Q: The target is the BREX-3 system P-loop-containing protein BrxF, from Bacillota.

Target sequence: MGTVIKRRDFTAVVRQARQGVFVLAQKLTVPIDAPAVNVGMLLGEAALTAKSRNAPIDIAHTLDTILGQESHDIILENTDILFSPEYGLDVIKMLLQIGRNQRFYLMWPGEITGDKLTYSEPDRFDYKEYNIKDYVDTYVVLR

Starting nanobody sequence: QVQLVESGGGLVQPGRSLRLSCAASGYTGRIPYAAWYRQAPGKQRELVASIFDDGSAYYADSVKGRFTISRDNGKNTVYLQMNSLKPEDTAVYYCNVNGLSYWGQGTQVTVSS

Computed backbone of the complex, before any changes:
């Protein structure tokens, strides 16, 4: 089951987690020495490449290929593209499947309310809700 | 930790060629994705070309047919062959690998009109 943790407990929890998705509010600073990947930039470029060859982009495969070459700890920034309705992704599930032995620090582009994560607004076509308790190895980091 | 070092820039006359190189030193993994960007004074950084490890490549319309991105899988090195250079190609050129959120110093390309 996913867990809500306080910022002050972050380092202790990370030390014990072999893999995980750590969901961070955009302004929350935590002590991570890890490379950051600009997901929006990377996937935008991948989409252009796929379009130039008349092929659909495969988001999960592209990220699996790229992130699997990176360090054990990876910061994911600019992640809005992952929530586009056209891809139909369960973003947290996908990241857990890709990062079987990695820790991803996901900069959340929406709102965090306890153990609930939201993207966009309820009356918009791209609105999404996630309950972190539906996922293993998932941590929401609050102040 | 990873250091991106661009080289091969210079001052050339229109119609000439340059070959840019990007070395990703300190990087021990594979580079399945690489790209070249450029930034002219007062302009935003723009994507010039990109390549995946399966050989799939993208080129901006302004350089298509003149520029070729390539890579040496054995050396973690990415290249940009720039032919038929024009004054509007004048910029600082930067490489990017694997979508990392950091950049090297770049290499200056100046095409005198």

A: Every structure and effect described here is a computed prediction, unconfirmed by experiment.

Q: The first step is Gly99→Leu, in the binder's CDR3. What happens?

A: It is predicted to weaken binding greatly, so Gly99 stays. The glycine forms a backbone-to-backbone hydrogen bond with target Asn38, on a strand. With leucine, the binder cannot be placed reliably on the target. Backbones must come close to pair, and there may be no room here for a bulky side chain.

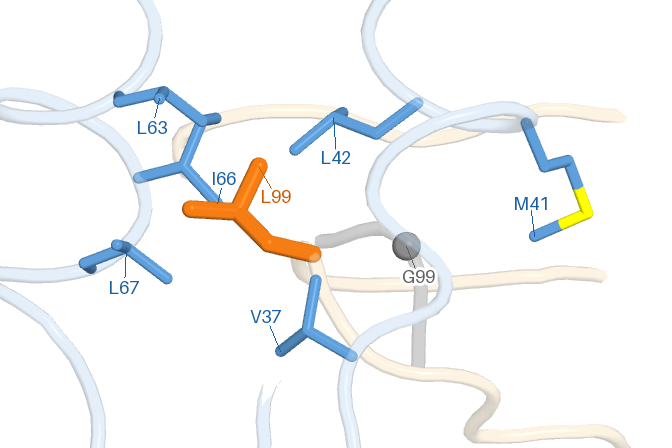
Gly99→Leu laid onto the earlier pose, with the old residue gray, the new one orange, and target residues including Val37, Met41, Leu42 and Ile66 blue. The close-ups each come from a single predicted structure, whose polar contacts are dashed; the text follows the consensus of the predictions, so the two can differ.

Q: What about Pro32→Ala in CDR1?

A: Predicted affinity increases, making this the best design so far. Proline rests against Thr65, Ile66 and Gln69 on a target helix, while alanine only grazes them. Less contact does not itself explain the gain, but a smaller, less constrained residue may let the loop settle more comfortably.

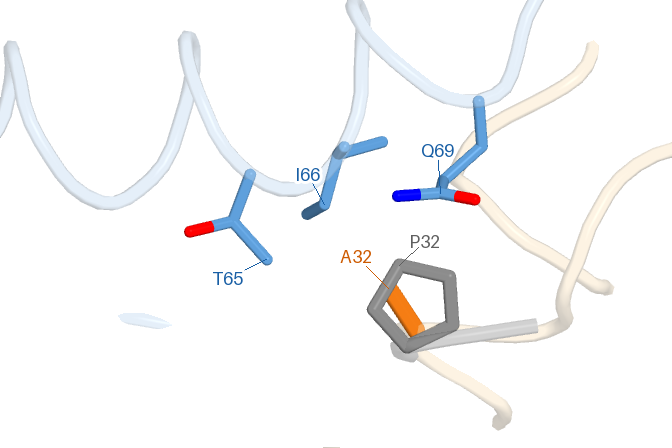
Pro32→Ala beside target Thr65, Ile66 and Gln69.

Q: How does Leu100→Met in CDR3 fare?

A: The calculation disfavors it, and leucine remains. Both side chains lie loosely near target Ala36, Val37 and Glu70, and binder Ser101 gains a hydrogen bond to the backbone of target Asn38. These contacts leave the decline unexplained.

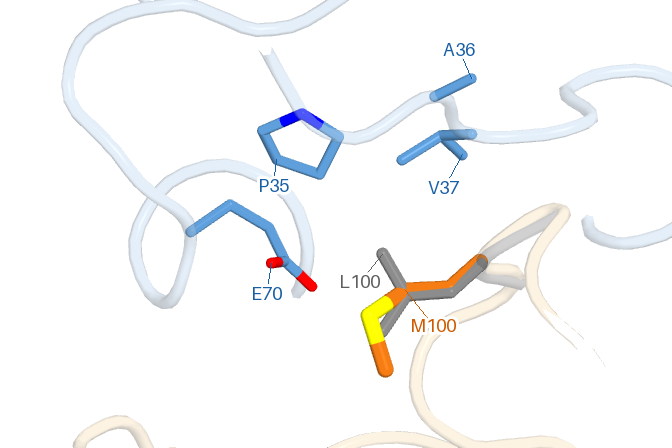
Leu100→Met with target Pro35, Ala36, Val37 and Glu70.

Q: And Ala32→Leu, back in CDR1?

A: Predicted affinity decreases sharply, so alanine is kept. Alanine sits lightly against target Thr65, Ile66 and Gln69, whereas the leucine variant has no dependable bound arrangement. With alanine ahead of proline and leucine far behind, space beside this helix appears limited.

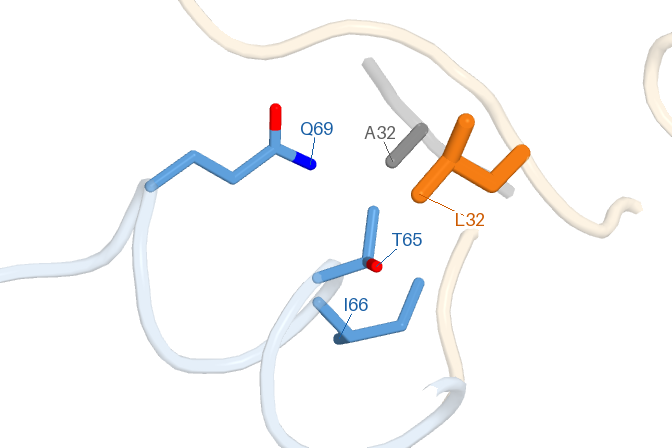
Ala32→Leu with target Thr65, Ile66 and Gln69.

Q: What comes of pairing Gly29→His in CDR1 with Phe52→Tyr in CDR2?

A: Together they are predicted to diminish binding, and neither is kept. Where glycine only brushes target Gln69, histidine hydrogen-bonds to that residue's backbone and lies against target Gln69, Glu70 and Ser71. Tyrosine meets target Ala46 and Thr49 just as phenylalanine does. The added contacts do not account for the loss, and neither substitution can be blamed alone.

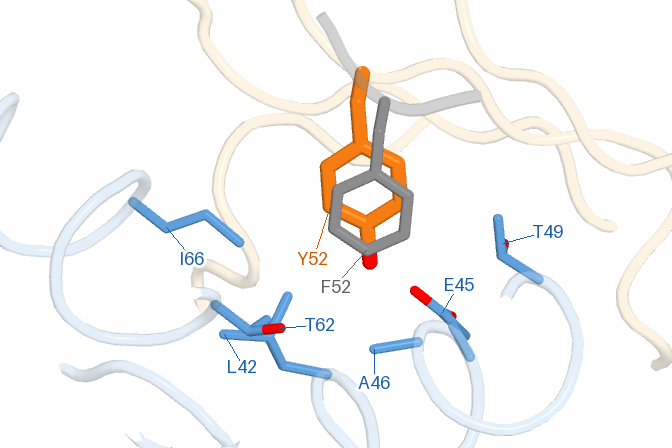
Phe52→Tyr among target residues including Ala46, Thr49 and Thr62.

Q: What does Ser101→Asn do in CDR3?

A: Predicted affinity is essentially unchanged, and serine stays. Either residue sits against target Ala36, pairs with its backbone and hydrogen-bonds to target Glu77. Both small polar side chains seem able to fill this role.

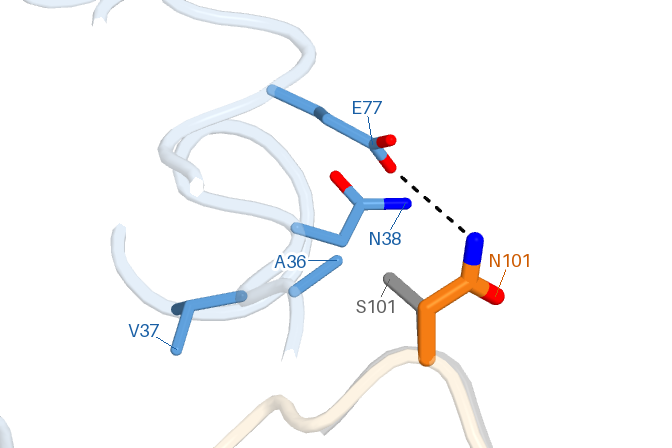
Ser101→Asn with target Ala36, Val37, Asn38 and Glu77.

Q: And Tyr27→Val in CDR1?

A: The calculation shows no real preference, so tyrosine remains. Valine gives up tyrosine's hydrogen bond and packing with target Glu70. Meanwhile, binder Thr28 and Gly29 gain hydrogen bonds to the backbone of target Gln69, which may compensate.

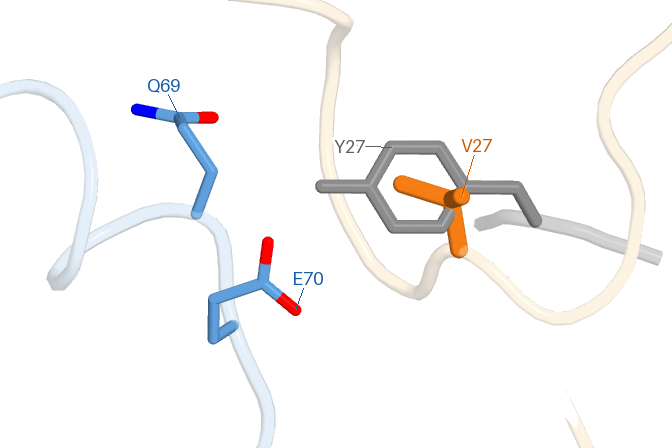
Tyr27→Val near target Gln69 and Glu70.

Q: What is the effect of Phe52→Val in CDR2?

A: It is predicted to boost binding greatly and joins Ala32 in the best design so far. Phenylalanine leans on Ala46 and Thr49 of a target helix, while valine keeps only Thr49. The effects spread: binder Tyr33 moves from target Glu45 to Thr62, binder Tyr27 gains a hydrogen bond to target Gln69, and binder Asn98 loses one to target Glu70. Removing the ring may let the surrounding surfaces fit better, despite the smaller direct contact.

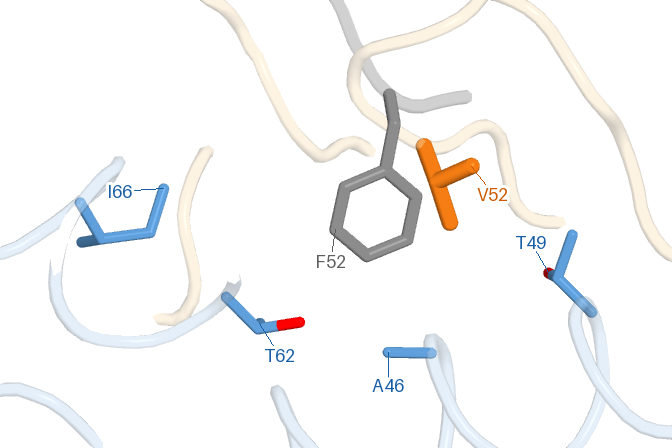
Phe52→Val with target Ala46, Thr49, Thr62 and Ile66.

Q: How about Tyr33→Gln in CDR1?

A: This is predicted to strengthen binding and is carried forward. Tyrosine contacts target Leu42, Thr62, Thr65 and Ile66, with a hydrogen bond to Thr62. Glutamine stays against Leu42 and hydrogen-bonds to its backbone and to target Glu45. A slim, flexible amide plausibly suits these polar groups better than a rigid ring. Elsewhere, binder Asp53 now meets target Thr65, and binder Tyr27 loses its bond to target Gln69.

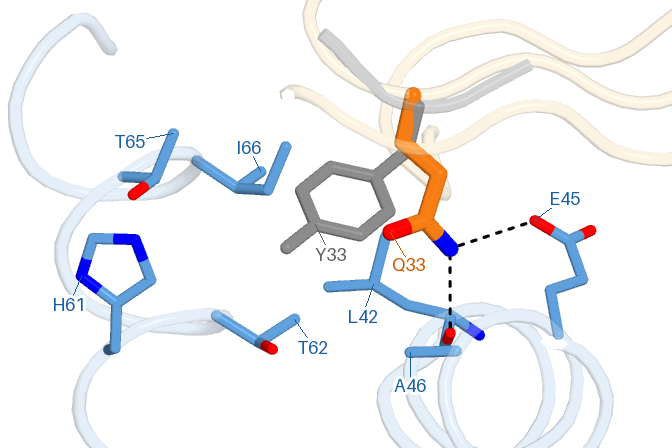
Tyr33→Gln among target residues including Leu42, Glu45, Thr62 and Ile66.

Q: What happens with Arg30→Tyr in the same loop?

A: Predicted binding holds level, and arginine stays. Both residues hydrogen-bond to target Gln69 through their own backbone, which probably explains why the side chain matters little.

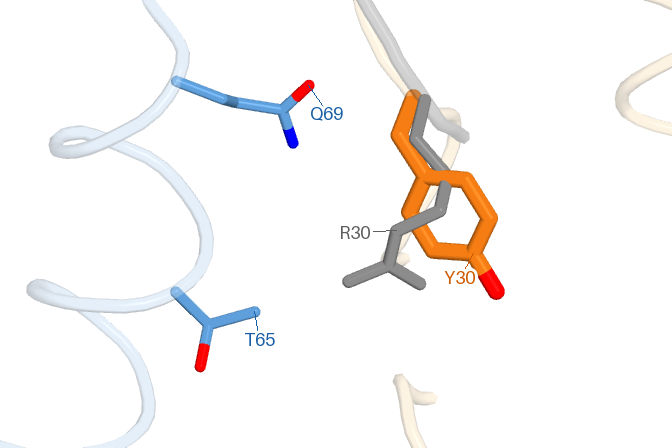
Arg30→Tyr near target Thr65 and Gln69.

Q: And Leu100→Asn in CDR3?

A: The calculation rates them about equally, so leucine is retained. Leucine skims target Pro35, Ala36, Val37, Met41 and Glu70, and asparagine only Ala36 and Met41. A hydrophobic side chain seems unnecessary here, although methionine shows that not every replacement is tolerated.

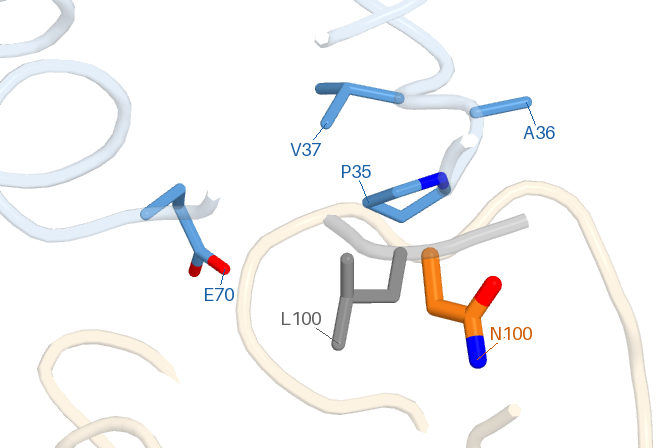
Leu100→Asn with target Pro35, Ala36, Val37 and Glu70.

Q: What does Asp53→Ala do in CDR2?

A: It makes no appreciable difference to predicted affinity and is not adopted. Aspartate presses against target Thr65, which alanine hardly reaches. Neither that contact nor the negative charge appears to contribute much.

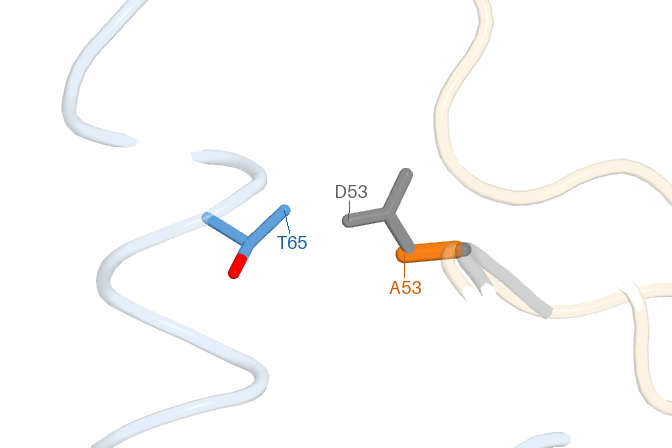
Asp53→Ala beside target Thr65.

Q: How does Tyr102→His in CDR3 compare?

A: Modelled binding is about the same, and tyrosine stays. It has only glancing contact with target Ala34, Pro35 and Ala36, and histidine makes no lasting contact, suggesting there is little to lose.

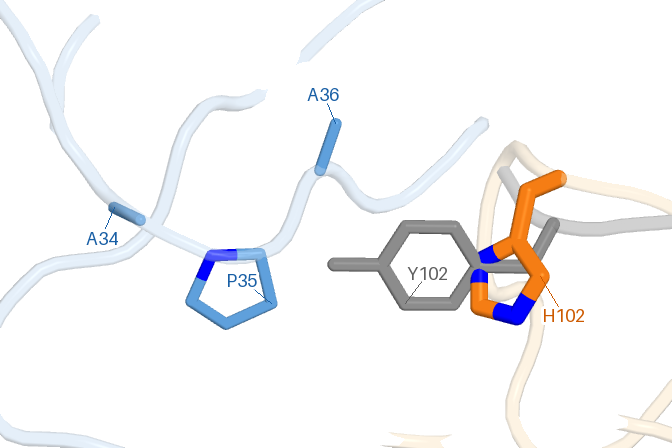
Tyr102→His near target Ala34, Pro35 and Ala36.

Q: What about Ala34→Tyr in the binder's CDR1?

A: It is predicted to weaken binding and is dropped. Alanine just reaches target Glu45, while tyrosine finds no stable partner. Binder Ala35 and Ser50 lose their packing against Glu45, and binder Gln33 shifts its packing from target Leu42 to Ala46. Although some contacts form elsewhere, the large ring may disturb neighbors that fit the helix.

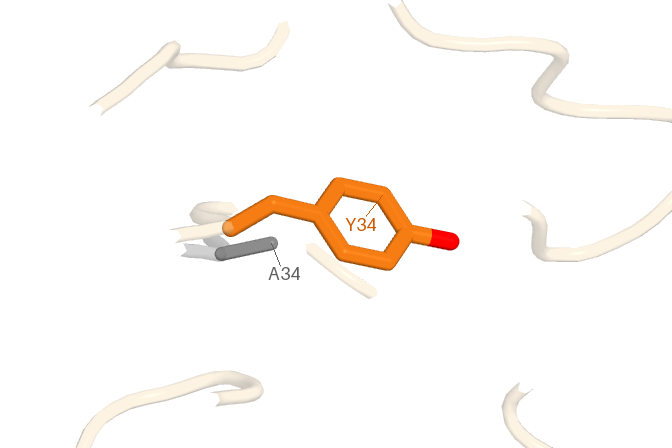
Ala34→Tyr, with no target residue near enough to be drawn.

Q: What about Arg30→His in CDR1 together with Tyr102→Trp in CDR3?

A: The pair leaves predicted affinity roughly where it is, and neither is adopted. Histidine preserves the backbone hydrogen bond to target Gln69. Tryptophan settles against target Pro35, while binder Ser101 loses its bond to the backbone of target Asn38. These effects may be minor or may cancel.

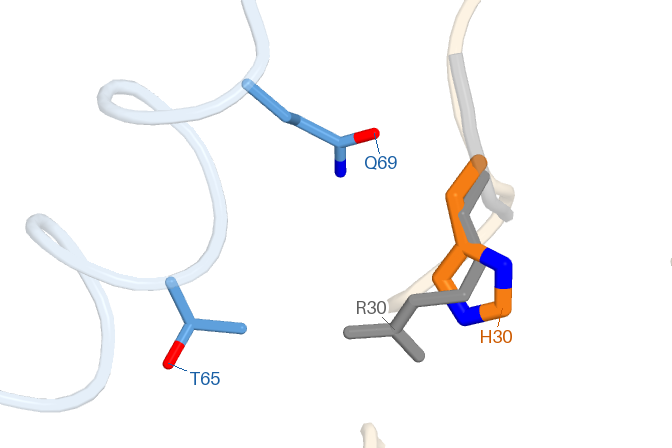
Arg30→His near target Thr65 and Gln69.

Q: And Asp54→Pro in CDR2?

A: It is disfavored by the calculation, so aspartate remains. Aspartate forms a salt bridge with target Arg53, whereas proline has no persistent contact. CDR1 changes too: binder Gln33 trades target Leu42 for Ile66, and binder Tyr27 stops packing against target Glu70. The lost charge, proline's rigid backbone or both could be responsible.

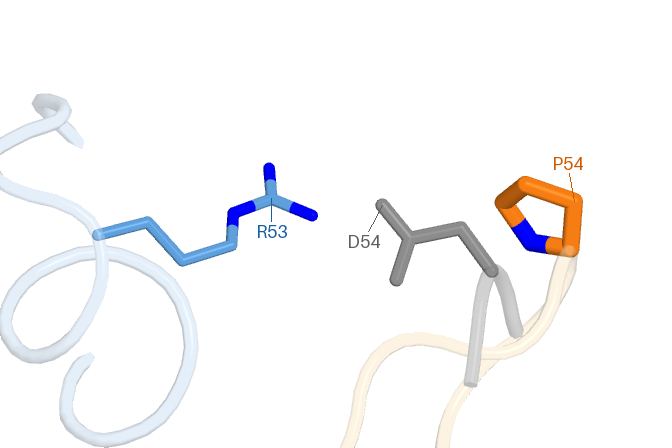
Asp54→Pro with target Arg53.

Q: What follows from Gly29→Arg in CDR1 plus Tyr102→Leu in CDR3?

A: The calculation favors the pair, and both enter the best design so far. In place of glycine's faint touch on target Gln69, arginine hydrogen-bonds to that residue's backbone, lies along target Gln69 and Glu70, and forms a salt bridge with Glu70. Leucine gives up tyrosine's marginal contacts around target Pro35. The charge pairing, which histidine at binder position 29 lacks, is a plausible cause, but neither substitution is tested alone.

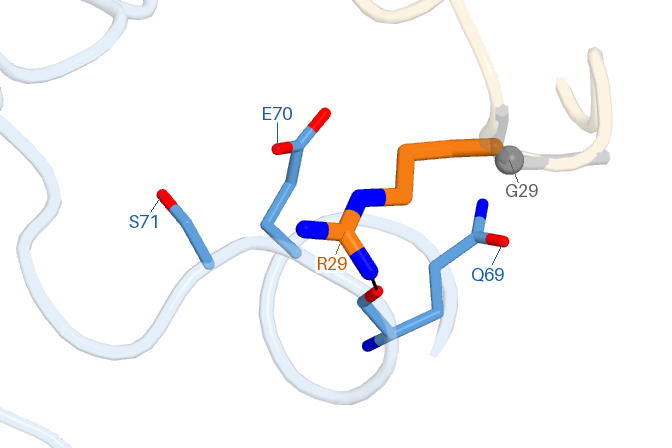
Gly29→Arg with target Gln69, Glu70 and Ser71.

Q: What do Arg29→Gly and Gln33→Tyr do together in CDR1?

A: Predicted affinity decreases, so Arg29 and Gln33 stay. Glycine forfeits the salt bridge to target Glu70 and the bond to the backbone of target Gln69. Tyrosine exchanges hydrogen bonds with target Leu42 and Glu45 for one with Thr62. This agrees with the earlier steps, though it does not separate the two effects.

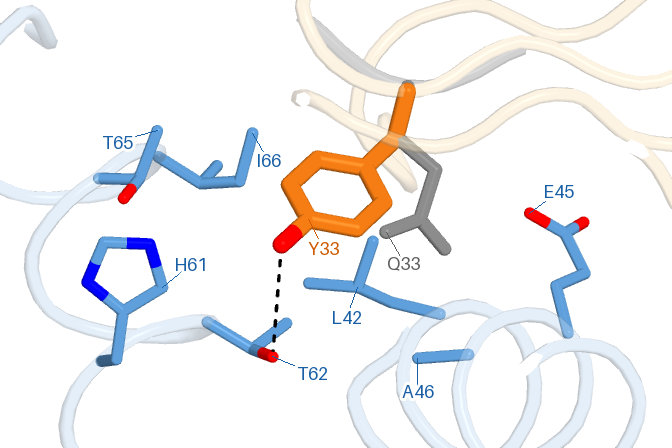
Gln33→Tyr among target residues including Leu42, Glu45, Thr62 and Ile66.

Q: Which design comes out best overall?

A: The one carrying Gly29→Arg, Pro32→Ala, Tyr33→Gln, Phe52→Val and Tyr102→Leu. Its predicted binding is much stronger than the starting design's, and its interface is modelled with confidence.

Final sequence: QVQLVESGGGLVQPGRSLRLSCAASGYTRRIAQAAWYRQAPGKQRELVASIVDDGSAYYADSVKGRFTISRDNGKNTVYLQMNSLKPEDTAVYYCNVNGLSLWGQGTQVTVSS

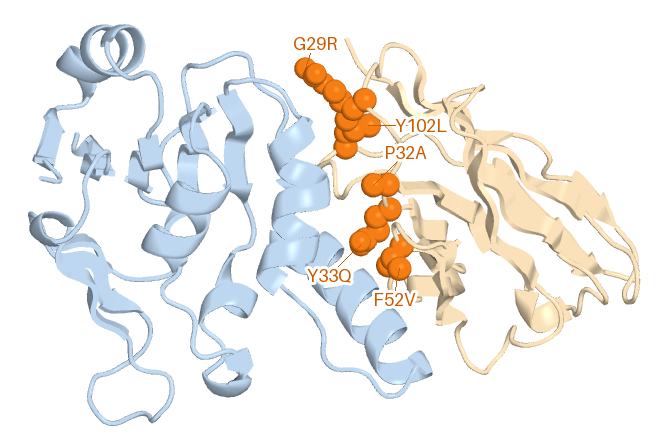
The whole final complex, with the target pale blue, the binder pale orange and the side chains that differ from the start as orange spheres.

Q: What does this target want from a binder?

A: Along the target's strand, the predictions favor backbone pairing: binder Gly99 with target Asn38, and serine or asparagine at binder position 101 with target Ala36. Against the helices, they favor alanine at binder position 32, a compact hydrophobic valine at 52, and a hydrogen-bonding glutamine at 33. Opposite charges also appear useful, with binder Arg29 facing target Glu70 and binder Asp54 near target Arg53. However, Arg29 is only assessed alongside other substitutions, and the Asp54 salt bridge is not among the final design's steady contacts.

Binder framework residues Tyr37, Leu47 and Trp103 cover target Met41 and Glu45, while binder Ser50 and Tyr58 meet target Thr49, though no step varies them. Binder positions 27, 30, 53 and 102 tolerate the replacements tried. The predictions argue against bulk at binder positions 32, 34 and 99, an aromatic ring at 52, methionine at 100 and proline at 54.